Substitutions in a nanobody against a bacterial DUF5666 domain-containing protein

Target: MRRALAIASALILPSAAFAHHSAIRFDLTIRDNRVSGIVKEWEPANPHTKIVLEITDEKGTRDVEFEGHSRNNYYRGGWRDGMVKVGDKITLIAAPTRDGSDGGYALGVITADGTRF

Starting nanobody, numbered sequentially: QVKLEESGGGSVQTGGSLRLTCAASGRTEGIFVMGWFRQAPGKEREFVSGIFVEPGRTGYADSVKGRFTISRDNAKNTVDLQMNSLKPEDTAIYYCAAYALDYGTDPGEIEVYWGQGTQVTVSS

Co-folded model of the target and the binder:
């Protein structure tokens, strides 16, 4: 049986300077970690997309920021404007942080209707 | 398919330097991260350093931070790992890795490609 792992940490959002120093802080070798939540922000951008999900797990309900592929790379994978909206329940295939803190890198996105990009 | 070829390994004394190069060939258009892992005898393969193809943002394992520098040639599908102030504990086989997006039949999937490895030996 597959289990959804939600990673919880007190560190919600690293600063830009902190993120720079830990830029490859994600364990990209883990490709089967799934995180579901309600979209609070979806900001496709180059070089990387900002995603914020409201997540509920044993540590409570909180907003968690994820980094995702560039706008261009999601578009090449089939993403189009309107497919992800604030309030949607989506699942991320998210490479976790190496230190177990909140966050991850969204290798893939599964929309509420099951479309994957 | 992506093929990765490492070069630049060898033997040096403690405090020395080496520069590793990884060249990617084949279907490289989907590569979004390249990096280096290493494996010492009897240990698991561990992350060393990685670089996002765009915008060139880098990351390092704590054990190598400040001593190793990863860089990418913007015109080529190559990454280098400059290894300075080498220590005996850096002795390992170093593997290049490339993470590539699959835009074809499996959107949202990635492929991971590995090189064959290059030996780095640091003597006391």

Every verdict on binding is a prediction from a modelled interface, with structures and outcomes alike computed rather than measured.

1. The likely effect of Phe52Leu is that binding gets much weaker. In the incumbent (the best design so far), this CDR2 ring packs against target Ile24, His48 and Tyr105. With leucine there is no reliable pose, which suggests that hydrophobicity alone cannot replace a broad, flat ring.

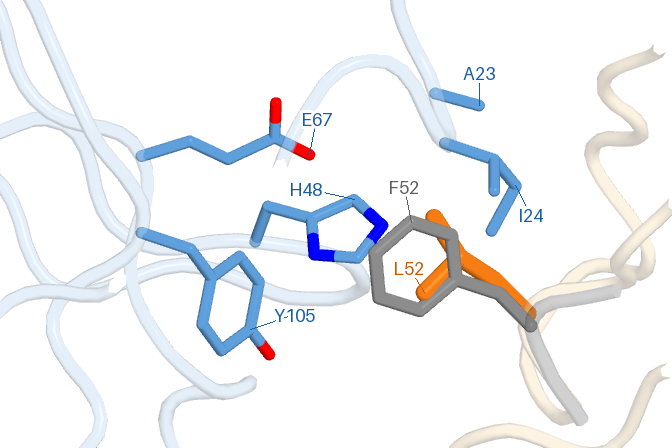
Phe52Leu near target Ile24, His48 and Tyr105, with the old side chain gray, the new one orange and target residues blue. Here and below, any dashes link polar atoms that lie close in one sampled model; the text counts only contacts that most of the models share.

2. In the Glu54Asp variant, the predicted interaction with the target is preserved. Both acids only graze target Pro47 and His48, so shortening this CDR2 side chain apparently costs little. The incumbent stays.

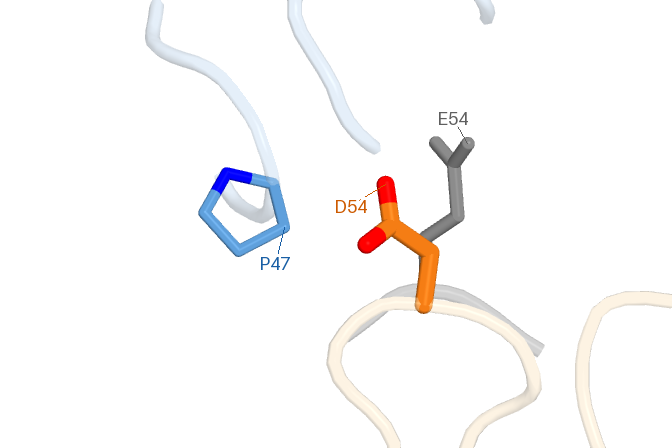
Glu54Asp beside target Pro47.

3. Introduced into the incumbent, Leu101Asp produces a large loss in predicted binding. The CDR3 leucine rests against target His69 and Asn73, while the variant has no dependable pose. Those neighbours are polar, but covering them with a charged group probably costs more in lost hydration than it returns.

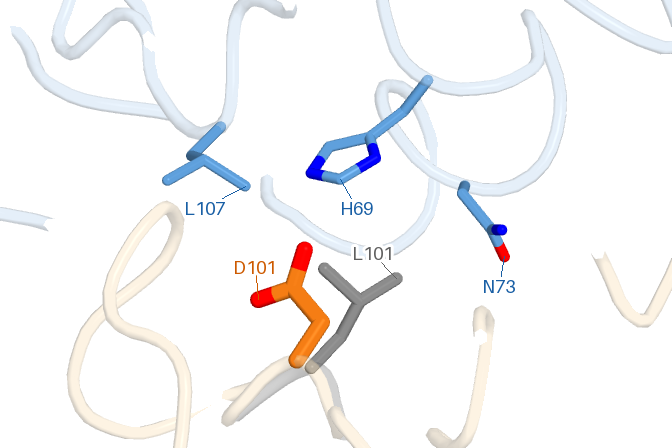
Leu101Asp laid onto the earlier design's pose, with target His69, Asn73 and Leu107.

4. With Thr58Ile, affinity will probably decrease. The CDR2 threonine brushes target Ala23 and Ile24, whereas isoleucine makes no consistent contact. Binder Phe52 picks up Ala23, but binder Arg57 loses it and binder Tyr99 loses target Thr29, hinting at a less favorable seating.

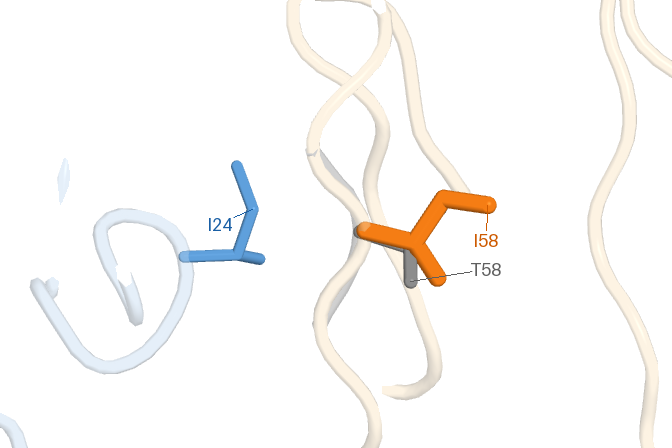
Thr58Ile near target Ile24.

5. The Val33Phe variant is predicted to keep its affinity. The larger CDR1 residue retains target Leu28 and adds Ala23. Elsewhere, binder Phe52 trades target Ile24 for Ala23, Arg57 trades Ala23 for Ser22, and Tyr99 loses Thr29. Gains and losses seem to cancel, and the incumbent stays.

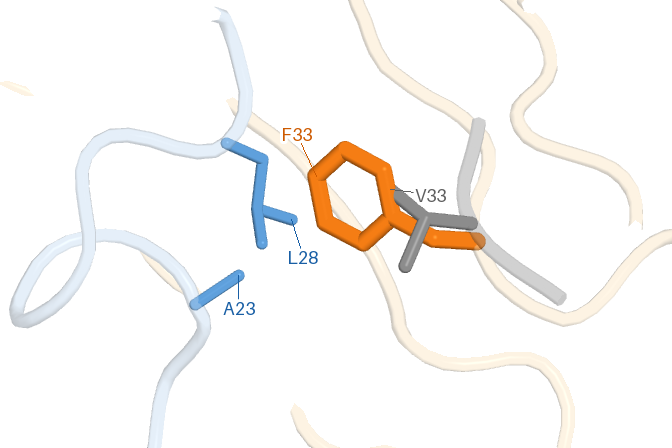
Val33Phe with target Ala23 and Leu28.

6. If I had to sum up the prediction for Gly50Lys, it'd be much worse. This CDR2 glycine just touches target Ile24, and the variant finds no convincing pose. There is probably no room for a long, charged side chain.

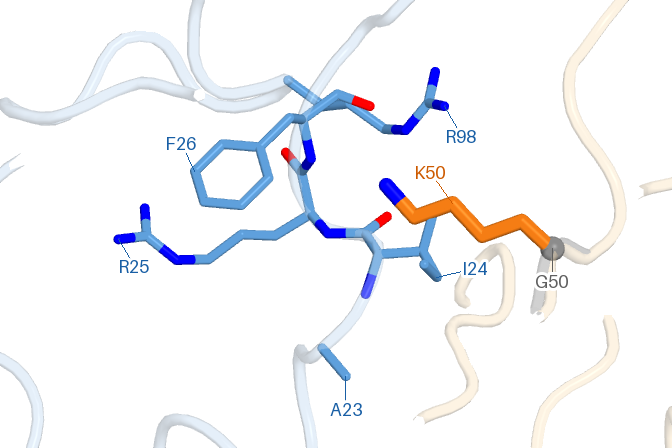
Gly50Lys laid onto the earlier design's pose, with target Ala23, Ile24, Arg25, Phe26 and Arg98.

7. The likely effect of Phe32Tyr is that binding gets far weaker. The CDR1 phenylalanine lies against target His69 and Tyr105, and adding one hydroxyl leaves the pose uncertain. I suspect the ring's tip lacks either space or a hydrogen-bond partner.

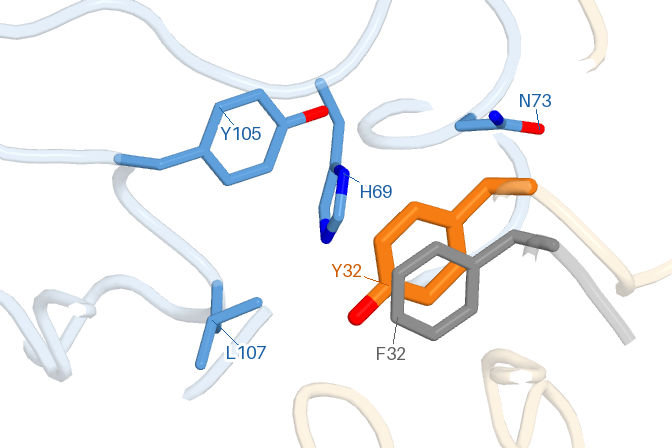
Phe32Tyr among target His69, Asn73, Tyr105 and Leu107.

8. In the Phe52Leu/Ile110Leu variant, the modelled interaction is greatly weakened, with no reliable pose. The incumbent's CDR3 Ile110 packs against target Arg31 and Leu107 and makes a backbone hydrogen bond to Arg31. Phe52Leu was already as damaging alone, so this says little about leucine at 110.

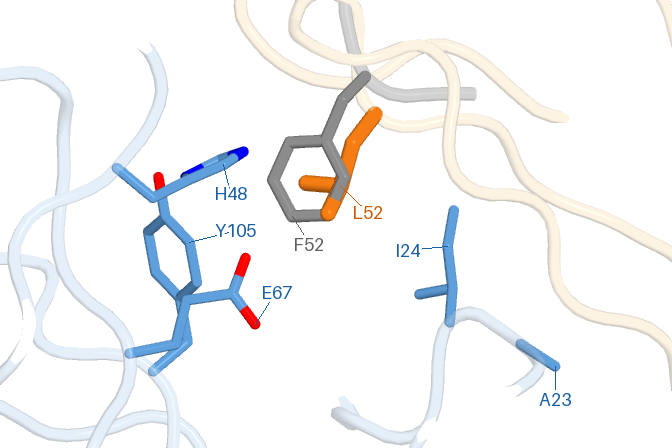
Phe52Leu with target Ala23, Ile24, His48, Glu67 and Tyr105.

9. Introduced into the incumbent, Leu101Glu produces a steep loss in predicted binding. As with aspartate, no credible pose replaces leucine's packing on target His69 and Asn73. Extra reach doesn't help, which points to the charge or the missing hydrophobic surface.

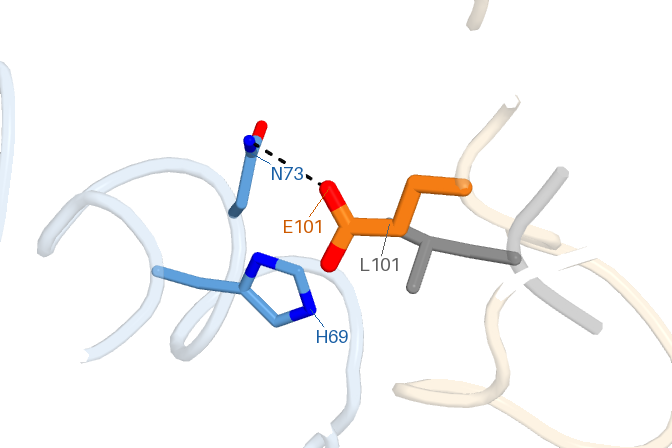
Leu101Glu beside target His69 and Asn73.

10. With Phe52Asn/Ile110Leu, affinity will probably fall sharply. The pose is again uncertain. Small, polar asparagine is an unlikely stand-in for the ring against target Ile24, His48 and Tyr105, although its effect cannot be separated from that of Ile110Leu.

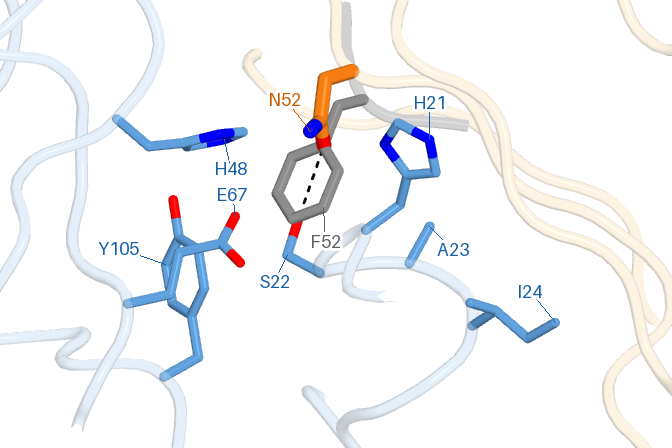
Phe52Asn with target Ala23, Ile24, His48, Glu67 and Tyr105.

11. The Arg57Thr variant is expected to keep its affinity. The CDR2 arginine packs against target Ala23 and forms a salt bridge with Glu67, while threonine touches His21 instead. The bridge seems dispensable, perhaps because water competes for both charges. The incumbent stays.

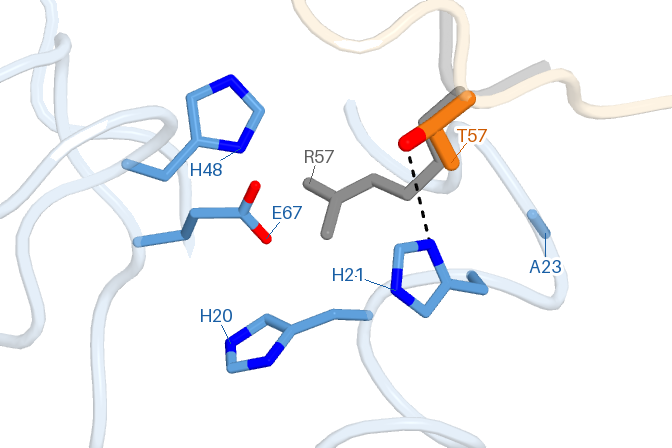
Arg57Thr near target His21, Ala23 and Glu67.

12. In a word, the prediction for Gly108Glu is worse. This CDR3 glycine lightly touches target Ile93, Leu107, Gly108, Arg116 and Phe117, and glutamate leaves no trustworthy pose. Despite the nearby arginine, a side chain may simply stop the loop from lying this close.

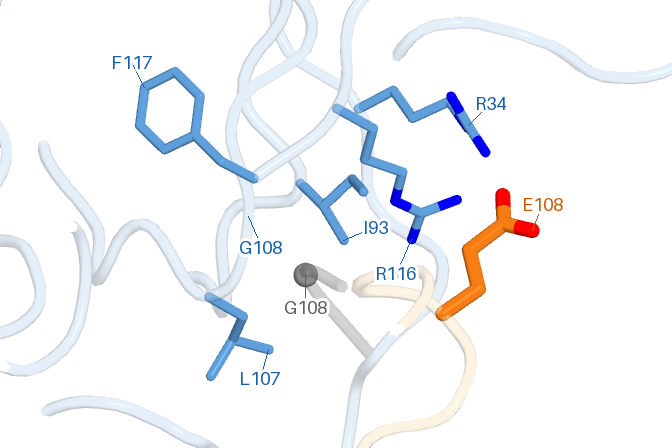
Gly108Glu laid onto the earlier design's pose, with target Ile93, Leu107, Arg116 and Phe117.

13. The likely effect of Pro55Gly is that binding gets stronger. The CDR2 proline packs against target Pro47, which glycine only skims, and framework Phe37 loses target Thr29. However, binder Glu54 gains a hydrogen bond to target Ser70, plausibly because the freer backbone lets it reach. This variant becomes the incumbent.

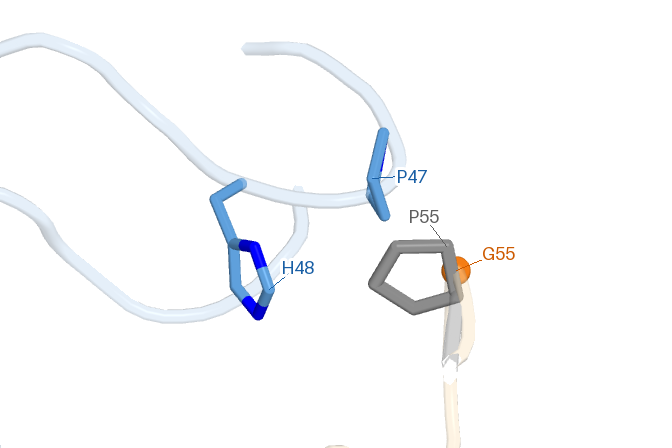
Pro55Gly beside target Pro47 and His48.

14. In the Val112Ile variant, the predicted interaction is strengthened. This CDR3 position keeps its packing against target Arg31 and now also reaches Thr29. The extra carbon probably fills a small gap while preserving the branched shape. Ile112 is carried forward.

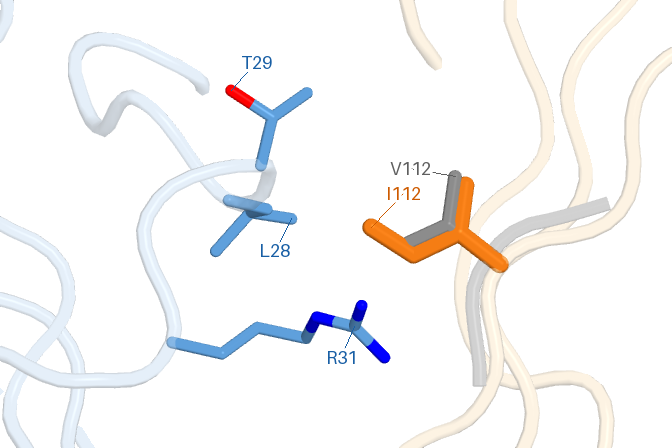
Val112Ile with target Leu28, Thr29 and Arg31.

15. Introduced into the incumbent, Val33Phe/Tyr103Phe produces a gain in predicted binding. In CDR3, Phe103 swaps tyrosine's hydrogen bond to target Asn73 for packing against it, and keeps Arg76. Phe33 adds target Ile24 to Leu28, and binder Phe52 gains Leu28, while binder Thr58 loses a backbone hydrogen bond to target Ala23. Val33Phe was neutral earlier, but in a different background, so neither substitution gets sole credit. Both are kept.

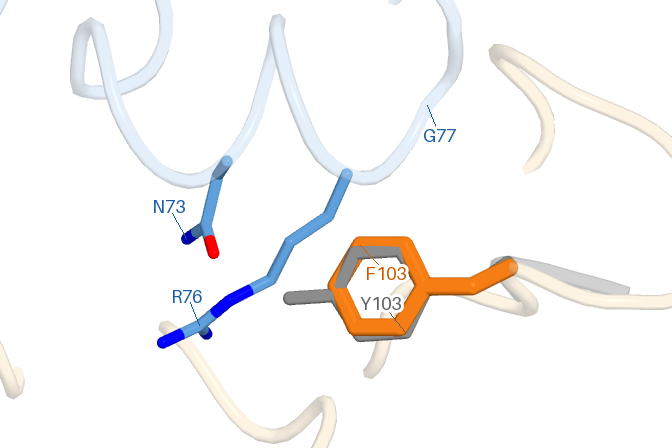
Tyr103Phe with target Asn73, Arg76 and Gly77.

16. With Asp106Lys/Ile110Val, affinity will probably increase. Neither residue at CDR3 position 106 makes lasting contact, and Val110 retains isoleucine's packing on target Arg31 and Leu107 and its backbone bond to Arg31. Binder Gly108 gains a backbone hydrogen bond to target Arg116. The loop may settle closer, though the contacts don't reveal which substitution is responsible. Both join the incumbent.

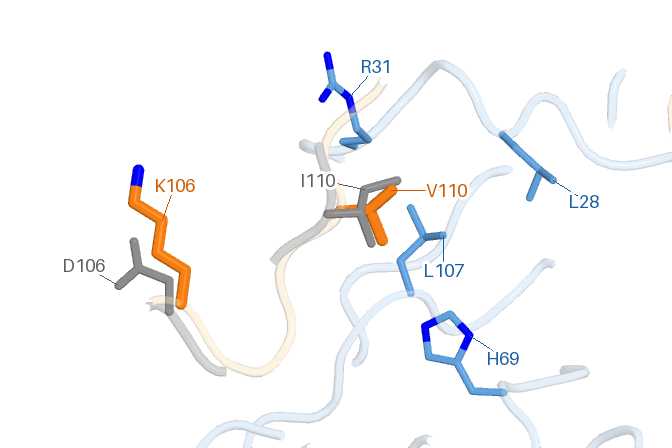
Ile110Val and Asp106Lys, with target Leu28, Arg31, His69 and Leu107.

17. The Phe33Thr/Tyr99Val variant is predicted to keep its affinity. Both smaller residues still touch target Leu28, but CDR3 position 99 loses Thr29 and framework Phe47 loses Ile24. Possibly compensating, binder Phe32 gains target Leu107 and binder Glu111 forms a salt bridge with target Arg31. The incumbent stays.

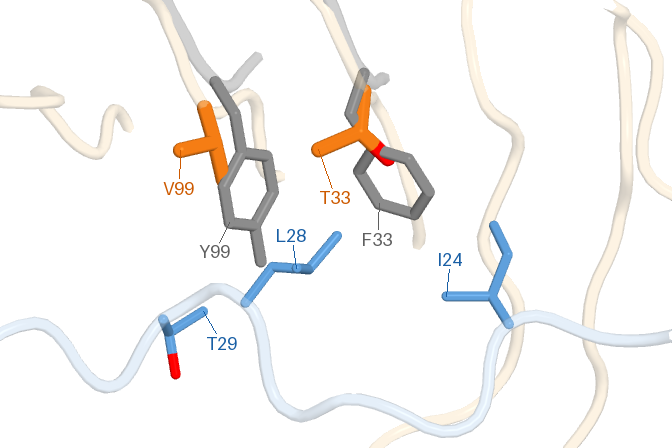
Phe33Thr and Tyr99Val near target Ile24, Leu28 and Thr29.

18. If I had to sum up the prediction for Gly59Arg, it'd be far worse. The CDR2 glycine grazes target Ile24, and arginine packs against it. That added contact doesn't explain the loss, though crowding or a partly buried charge might.

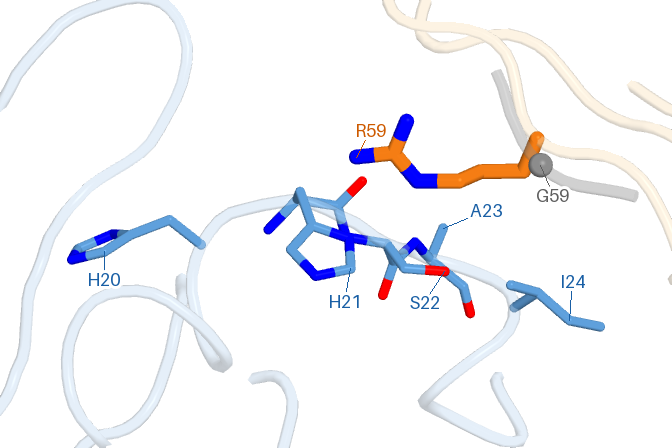
Gly59Arg beside target His20, His21, Ser22, Ala23 and Ile24.

The best design overall is variant 16, carrying Val33Phe/Pro55Gly/Tyr103Phe/Asp106Lys/Ile110Val/Val112Ile. It has a confidently modelled interface and is predicted to bind far better than the start.

Final nanobody: QVKLEESGGGSVQTGGSLRLTCAASGRTEGIFFMGWFRQAPGKEREFVSGIFVEGGRTGYADSVKGRFTISRDNAKNTVDLQMNSLKPEDTAIYYCAAYALDFGTKPGEVEIYWGQGTQVTVSS

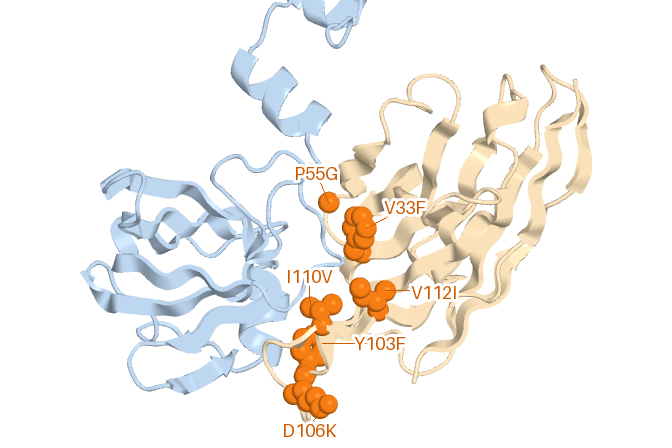
The whole final complex, with the target pale blue, the binder pale orange and side chains that differ from the start as orange spheres.

For this target, the predictions favor three nonpolar anchors on the binder: Phe32 against target His69 and Tyr105, Phe52 against Leu28, His48 and Tyr105, and Leu101 against His69 and Asn73. Beside them, binder Phe103 covers target Asn73, Arg76 and Gly77, and framework Phe37 and Phe47 meet target Thr29 and Ile24/Arg98, respectively.

They also favor branched hydrophobic residues at binder 110 and 112 around target Arg31, with backbone hydrogen bonds from binder Val110 to Arg31 and binder Gly108 to target Arg116. Glycine at binder 55 is preferred, with neighbouring Glu54 ending up hydrogen-bonded to target Ser70 and Asn73. Binder positions 33, 57 and 99 look more forgiving.

In the binder, the predictions argue against a hydroxyl on the ring at 32, losing the ring at 52, acids at 101, isoleucine at 58, and long, charged replacements for the glycines at 50, 59 and 108.